# A nanobody against the helical face of very short patch repair endonuclease

A glutamine stood out from one helix of the target, with nanobody side chains gathered around it. Small and aliphatic residues formed a hydrophobic patch beside it, and an arginine and a glutamate made a charged edge further along the helix. The target was very short patch repair endonuclease, a bacterial enzyme that nicks DNA at T:G mismatches.

Target sequence: MDIFTPEKRSELMRKVKTSSTGPEVKLRRLLRVAGIRGYRIKNNLPGRPDVVFPKRKVAIFVDGCFWHGCPVCNKKPKTNAEFWRRKIKENRQRDARVDELLARQGWSVVRIWEHELKKAPQEAVARVIRALEGRSGL

Starting nanobody: QVQLQESGGGLVQAGGSLRLSCAVSGIDFKKYNFYWYRQAPGKQRELVAIIHRRGRPIYADSAKGRFTISRDNTKNTVYLQMDNLKPEDTAVYYCNAERKYDQYWGQGTQVTVSS

Backbone model:
Amino acid sequence: MDIFTPEKRSELMRKVKTSSTGPEVKLRRLLRVAGIRGYRIKNNLPGRPDVVFPKRKVAIFVDGCFWHGCPVCNKKPKTNAEFWRRKIKENRQRDARVDELLARQGWSVVRIWEHELKKAPQEAVARVIRALEGRSGL
Amino acid sequence: QVQLQESGGGLVQAGGSLRLSCAVSGIDFKKYNFYWYRQAPGKQRELVAIIHRRGRPIYADSAKGRFTISRDNTKNTVYLQMDNLKPEDTAVYYCNAERKYDQYWGQGTQVTVSS
Repeated sequence: MDIFTPEKRSELMRKVKTSSTGPEVKLRRLLRVAGIRGYRIKNNLPGRPDVVFPKRKVAIFVDGCFWHGCPVCNKKPKTNAEFWRRKIKENRQRDARVDELLARQGWSVVRIWEHELKKAPQEAVARVIRALEGRSGL
Repeated sequence: QVQLQESGGGLVQAGGSLRLSCAVSGIDFKKYNFYWYRQAPGKQRELVAIIHRRGRPIYADSAKGRFTISRDNTKNTVYLQMDNLKPEDTAVYYCNAERKYDQYWGQGTQVTVSS
């Protein structure tokens, strides 16, 4: 049990609350509710997937809709449009390279958009279940 | 032969309730995950609820708080209790069983909610 001053404890709880509301945290909570275990959030794999299942070799990315150029949420930036268009293109090319590297290492990659987690969390969980069930015994 | 037979659909007034059943034979029921999907006319099939073989249910936002998926491993049956039904819930409801690469579908049962 950690011993903290009241002021420090309050600061730490605020930081935990902020991190607890991220899309990747929502995915982890849904996995726990569904009874899905055996994942890790820290790894040294190409692209550093947000969630990995080492035994089943399944890697999950939660992609920000803006940064990765989601075709459904693809809003144009107000300023520096050429810079951002180029940056998004580079991100998509890196994503494709990462997917290929992971596939060569025998990993199955699941990419979930942030908006998918917001609008249809059950669909996102179903995709994870299918990846895990299809990779059983790999 | 694997069979998934849905029942319990029908016509109901808004605010009413229905309980859908999916009787399953020909597989080792307790090892499968079960899903309820629905498809309204002119729309794509959508996932309503999941019951993982070892977990608590996961629901679509449209179903949360009103629908309850459950499974009975002794009767090899999956249920969808649907309460406070709305006209927007009108659809054909399908039961789906999945394990690894195995996937089986029922024929569907019509649910019609009148205003």

All structures and binding effects described here were computed, not measured, and may be mistaken. Residues are numbered sequentially along each chain, without an antibody numbering scheme.

In the starting model, binder Leu47, Ile50, Ile58 and Ala60 surrounded that glutamine, target Gln122. Ile50 also lay against target Val125 and Ala126, and Ile58 against target Leu30, Val33 and Ala34. At the charged edge, binder Glu98 paired with target Arg130, and binder Arg53 with target Glu133. Each variant was made from the current lead, initially this design, and compared with it.

## CDR2 and the neighbouring loops

P57E/Y59F ranked far lower than the starting design. Both CDR2 residues had been marginal to the interface, with Pro57 grazing target Val33 and Tyr59 grazing target Gln122. The variant could not be placed reliably on the target, so its contacts were unknown. Proline restricts the backbone, and replacing it may have loosened the segment carrying binder Ile58, but neither mutation was tested alone.

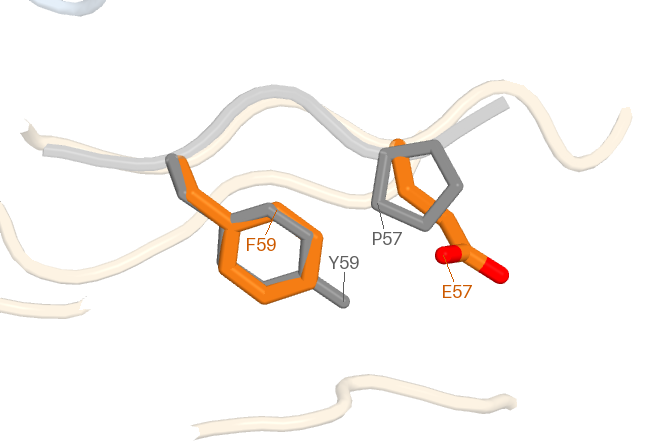
P57E/Y59F laid onto the earlier design's pose, with old side chains in gray and new ones in orange; target residues, blue in the close-ups, were too distant to be drawn. Only one of the repeated predictions is pictured each time, with dashes for its possible hydrogen bonds; the text follows the consensus of the predictions, so the two can differ.

With R53I/E98A, predicted affinity decreased sharply. Binder Arg53 in CDR2 had formed a salt bridge with target Glu133, and Glu98 in CDR3 another with target Arg130. Neither isoleucine nor alanine can supply a charge, and no dependable binding mode emerged. Losing these ion pairs together was a plausible cause, although the cost of each remained unknown.

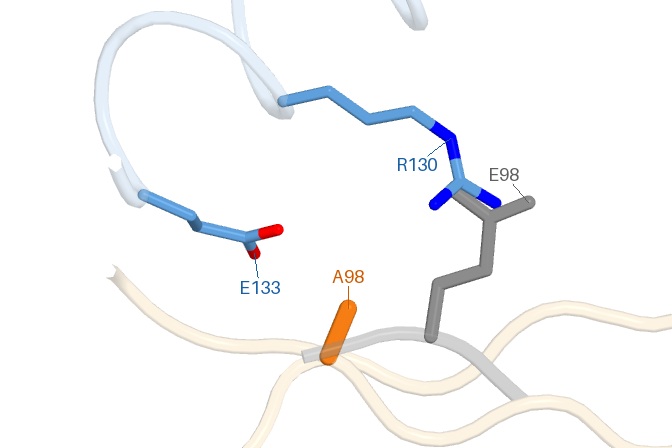
E98A, shown with target Arg130 and Glu133.

R54E was predicted to be severely damaging. Binder Arg54 had only brushed target Ala34 and Gly35, yet reversing its charge left the nanobody without a well-defined position. Such faint contacts did not explain so large an effect.

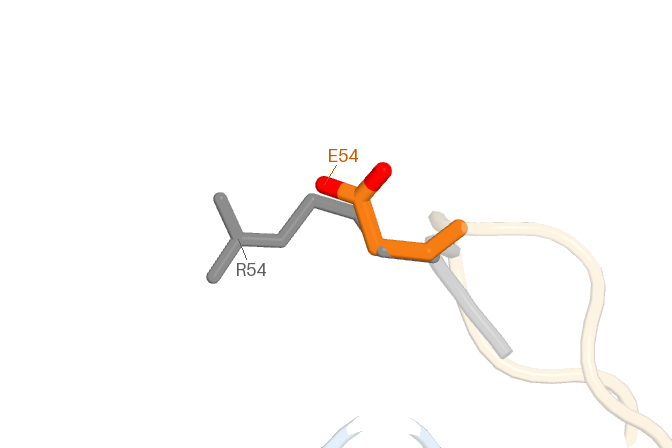
R54E laid onto the earlier design's pose, with no target residue near enough to be drawn.

The CDR1 mutation K30R was predicted to bind worse. Binder Lys30 had made no persistent contact with the target, and arginine preserved its charge, but the variant's placement was uncertain. The contacts offered no reason for the decline.

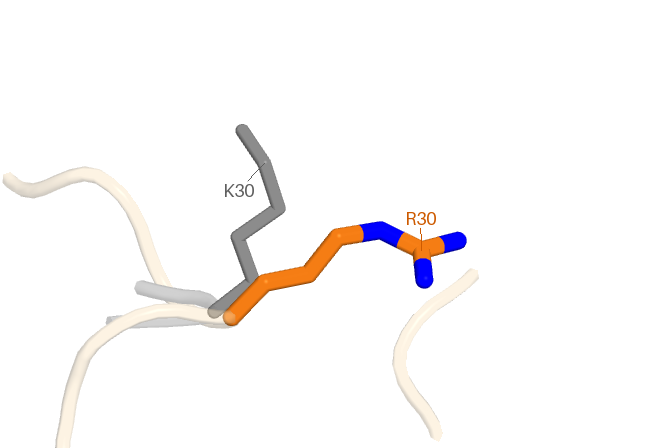
K30R, with no target residue within drawing range.

H52T/K100G made the modelled interface deteriorate greatly. Binder His52 had hydrogen-bonded to the backbone of target Ala34 and leaned on Ile129, while binder Lys100 had rested against target Glu133. No trustworthy arrangement was found for the variant. Threonine shortened one side chain, and glycine removed the other and may have made CDR3 more mobile, but their effects could not be separated.

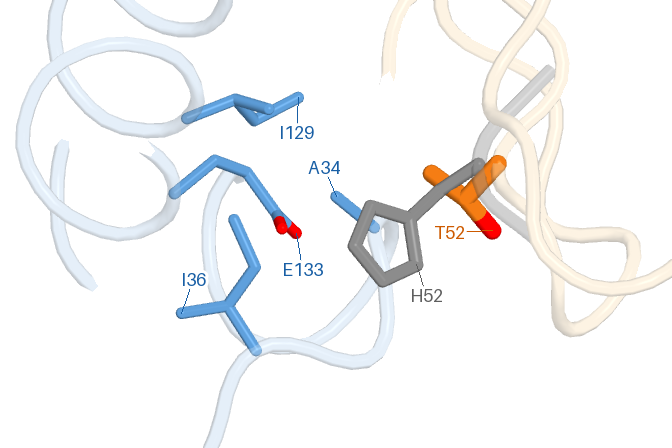
H52T laid onto the earlier design's pose, with target Ala34, Ile36, Ile129 and Glu133.

## CDR1 and CDR3 along the C-terminal helix

Y35E/E98W ranked far below the current lead. Binder Tyr35 had lightly touched target Ala126 and Ile129, and binder Glu98 had supplied the salt bridge to target Arg130. The variant had no settled pose, so any explanation was an inference. Glutamate would have put a charge beside a hydrophobic surface, while tryptophan would have replaced an ion pair with a bulky ring.

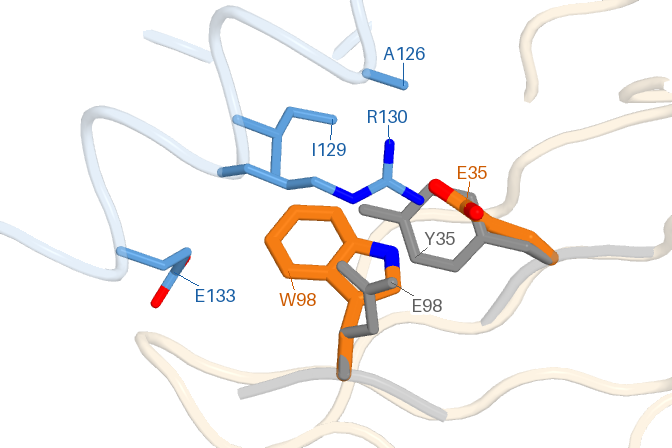
Y35E/E98W laid onto the earlier design's pose, with target Ala126, Ile129, Arg130 and Glu133.

For Y35I/G55L, predicted affinity decreased steeply. Tyr35 had sat near target Ala126 and Ile129, and binder Gly55 had skimmed target Val33, Ala34 and Gly35. The new contacts could not be determined. Glycine permits tight turns and close backbone approaches, so leucine may have distorted or crowded CDR2. Exchanging the ring at position 35 for a branched side chain could also have contributed.

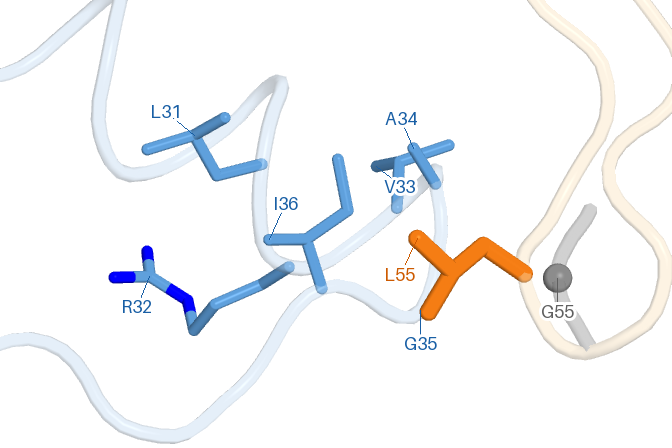
G55L laid onto the earlier design's pose, beside target residues Leu31 through Ile36.

K100R was predicted to bind much worse. Binder Lys100 had lain against target Glu133, where arginine might seem an equally good partner, yet the variant gave no reliable complex. Positive charge alone was evidently insufficient here. The broad, flat guanidinium group may have fitted less well than lysine's slender chain, though no contact established this.

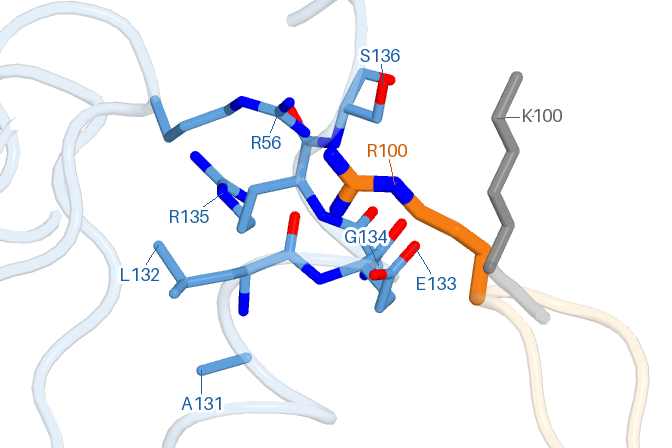
K100R laid onto the earlier design's pose, with target Arg56 and target residues Ala131 through Ser136.

Y35F/Y101R ranked higher and became the current lead. Binder Phe35 kept a light touch on target Ala126. Binder Tyr101 had rested on target Gly134 and hydrogen-bonded to its backbone, whereas Arg101 only grazed Gly134 and Arg135. Binder Lys100 also stopped packing against target Glu133.

These thinner contacts did not account for the gain. One possibility was that phenylalanine kept a useful ring while shedding a hydroxyl poorly suited to its nonpolar neighbours, but Arg101 could equally have been responsible. Both mutations were carried forward.

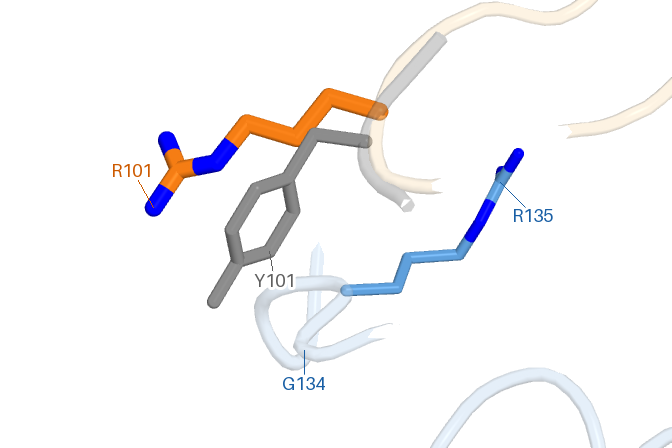
Y101R, shown with target Gly134 and Arg135.

## The hydrophobic patch and its charged edge

With R56G, predicted affinity increased greatly, and the variant took over as the current lead. Binder Arg56 had leaned on target Val33 and shared a main-chain hydrogen bond with it. Gly56 made a main-chain bond to target Ala34 instead, and binder His52 gained packing against that alanine.

A bond between backbones needs no particular side chain. Removing the long arginine probably gave CDR2 the room or flexibility to settle against the end of this target helix. Because the mutation came alone, the gain could be assigned to it.

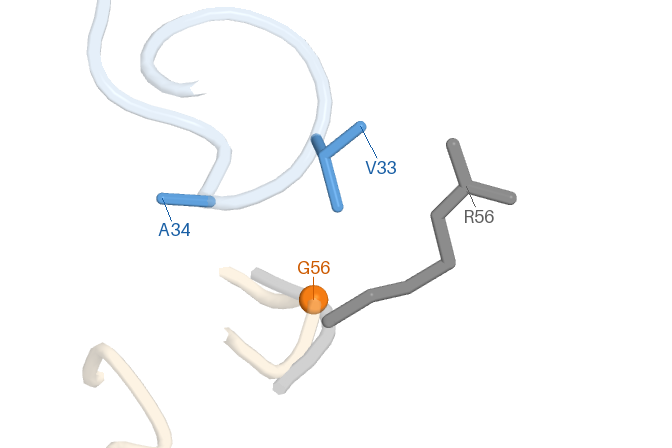
R56G, shown with target Val33 and Ala34.

H52T/E98L improved the modelled interface, and both mutations joined the current lead. Binder His52 had been nestled against target Ala34, Ile36 and Ile129. The smaller Thr52 stayed against Ala34 and hydrogen-bonded to its backbone. Binder Glu98 had formed salt bridges with target Arg130 and Arg135, whereas Leu98 lay against Arg130 and Glu133. Nearby, binder Asn33 gained a hydrogen bond to target Glu133, and binder Phe35 came to rest on target Ile129.

Charged side chains have nonpolar stems, and leucine may have compensated for the lost ion pairs by covering them. Neither mutation could claim the credit alone, but the result put earlier variants in perspective. The salt bridge from position 98 was dispensable in this setting, and the poor showing of H52T/K100G more likely reflected Gly100 or the different background than threonine itself.

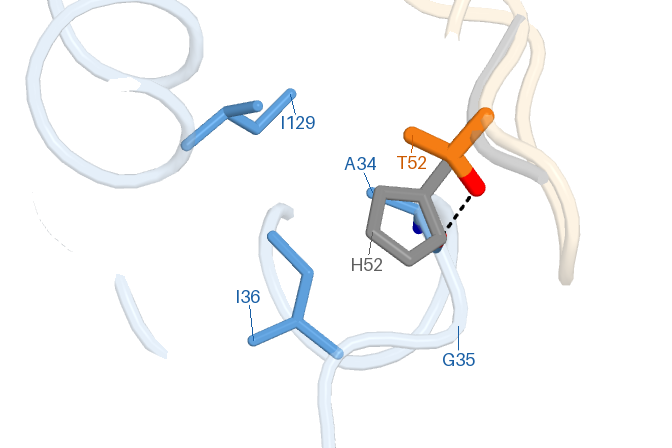
H52T, shown with target Ala34, Gly35, Ile36 and Ile129.

I50N was predicted to bind worse than this lead. Binder Ile50 had covered target Gln122, Val125 and Ala126, and Asn50 exchanged that packing for a hydrogen bond to the Gln122 backbone. Binder Thr52 gained contact with target Ile129, but binder Gly56 lost its main-chain bond, which in the current lead went to target Val33. The new polar contact apparently did not repay these losses on a largely hydrophobic surface, and Ile50 was retained.

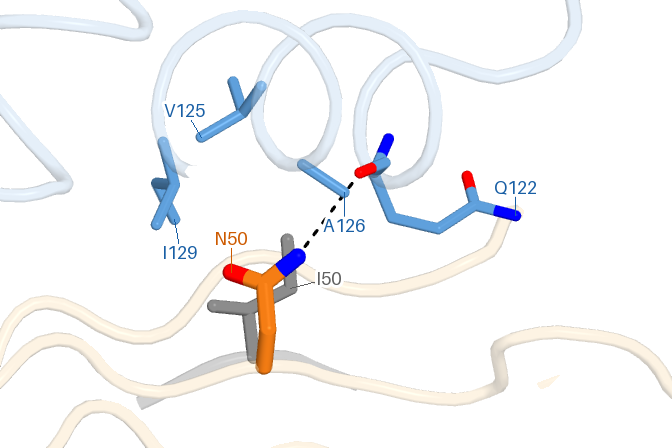
I50N, shown with target Gln122, Val125, Ala126 and Ile129.

## The CDR2 turn and the rim of the site

G55L/K100D was predicted to be highly damaging. Binder Gly55 had passed close to target Val33, Ala34 and Gly35, and binder Lys100 had been linked to target Glu133 by a backbone hydrogen bond. The variant could not be positioned with confidence. Leucine may have crowded the turn, aspartate may have been repelled by Glu133, or both effects may have operated.

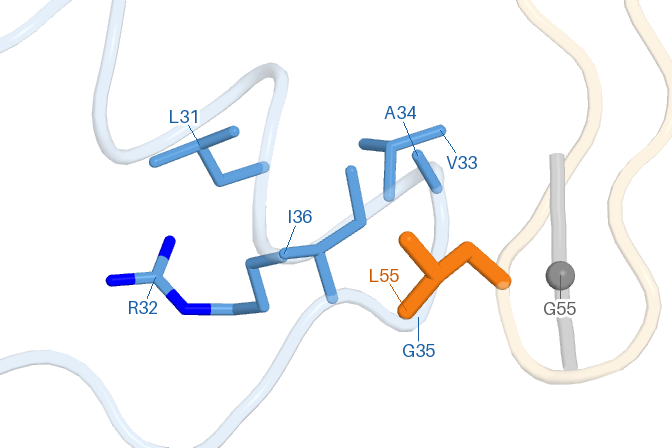
G55L laid onto the earlier design's pose, with the target segment from Leu31 to Ile36.

Q103E was predicted to be tolerated, ranking about level with the current lead. Binder Gln103 had had no lasting target contact. Glu103 formed a salt bridge with target Arg130, and binder Asn96 gained a hydrogen bond to the same arginine. Exposed polar pairs often barely repay the cost of displacing water, which could explain why they brought no clear advantage. The mutation was not carried forward.

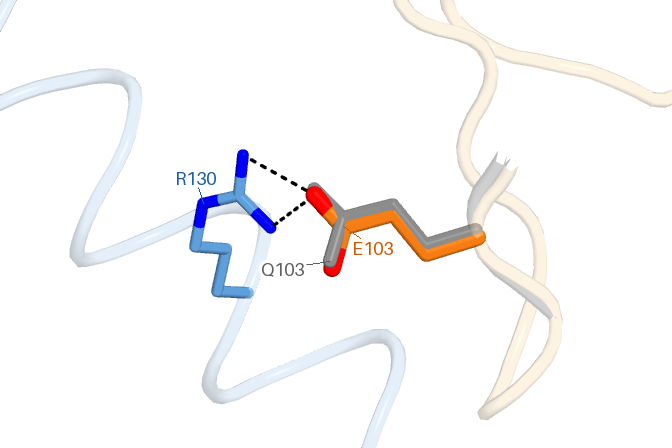
Q103E, shown with target Arg130.

F35W/P57L ranked much lower. Binder Phe35 had pressed against target Ile129, and binder Pro57 had just reached target Val33. No convincing pose remained after the changes. The indole may have been too large for the space beside the helix, or losing proline may have relaxed CDR2, as was also possible with P57E/Y59F.

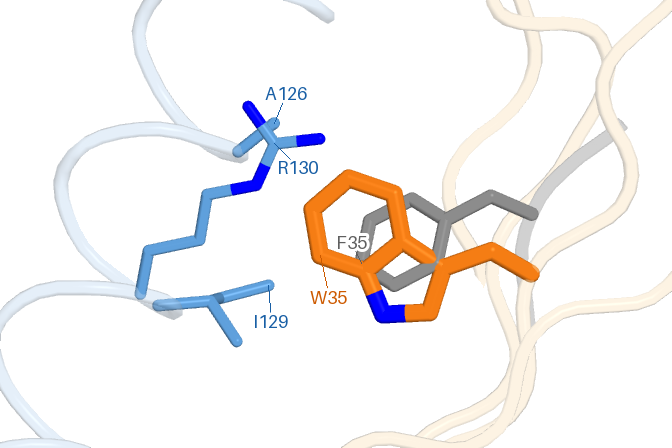
F35W, shown with target Ala126, Ile129 and Arg130.

With G55T/G56W, the modelled interface deteriorated severely. Binder Thr55 lost the light contacts that glycine had made with target Val33, Ala34 and Gly35. Binder Trp56 lay against target Ile3, Ala34 and Gly35, but the main-chain bond to Val33 was gone. Binder Thr52 lost both its hydrogen bond and its packing at target Ala34, and binder Phe35 parted from target Ile129. Added bulk in the turn seemed to have displaced the nanobody, creating local contacts at the expense of those elsewhere.

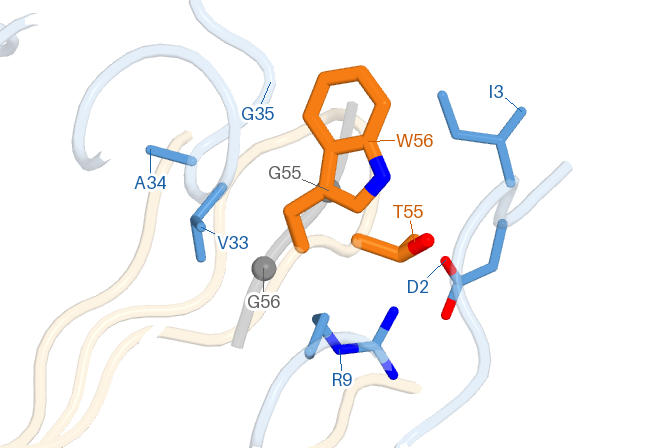
G55T/G56W, with the old binder laid onto the new pose and target Asp2, Ile3, Arg9, Val33, Ala34 and Gly35 drawn.

## The interface as a whole

The best design carried Y35F/H52T/R56G/E98L/Y101R. It ranked far higher than the starting nanobody, and its interface was predicted with confidence.

Final nanobody: QVQLQESGGGLVQAGGSLRLSCAVSGIDFKKYNFFWYRQAPGKQRELVAIITRRGGPIYADSAKGRFTISRDNTKNTVYLQMDNLKPEDTAVYYCNALRKRDQYWGQGTQVTVSS

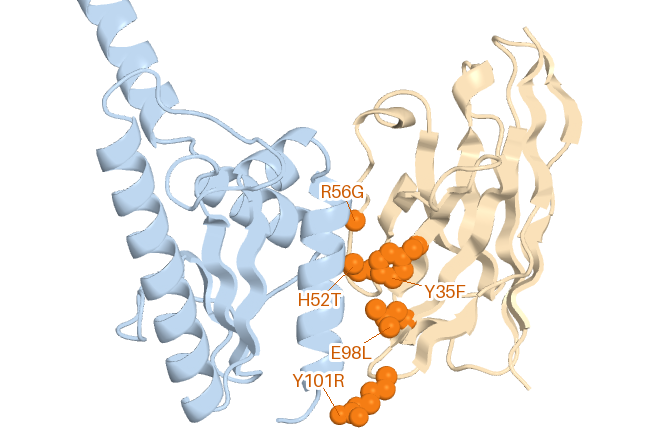
The whole final complex, with the target in pale blue, the binder in pale orange and side chains that differ from the start as orange spheres.

The predictions favored a nonpolar core around target Gln122 and the adjoining patch. Binder Leu47, Ile50, Ile58 and Ala60 carried this core, although only Ile50 was tested, and it was preferred to asparagine. Next to the core, the best design placed phenylalanine at binder position 35 against target Ile129. Glutamate, isoleucine and tryptophan there appeared only in much lower-ranked double mutants.

Against target Val33 and Ala34, the predictions favored a compact CDR2 that hydrogen-bonded to the target backbone. Glycine at binder position 56 had the clearest support, accompanied by Thr52. Every variant that replaced binder Gly55 or Pro57 ranked far lower, always with a second mutation present. Binder Arg54 was preferred to glutamate, even though the final model put it near target Arg37, a like-charge approach also seen between binder Arg53 and target Arg56.

At target Arg130 and Glu133, the favored arrangement combined packing from binder Leu98 with hydrogen bonds from Asn33 and Lys100, and an added salt bridge from position 103 brought no clear predicted gain. The predictions argued against bulk in the CDR2 turn, a polar residue at binder position 50, a negative charge at position 54, and even the conservative exchange of Lys30 or Lys100 for arginine.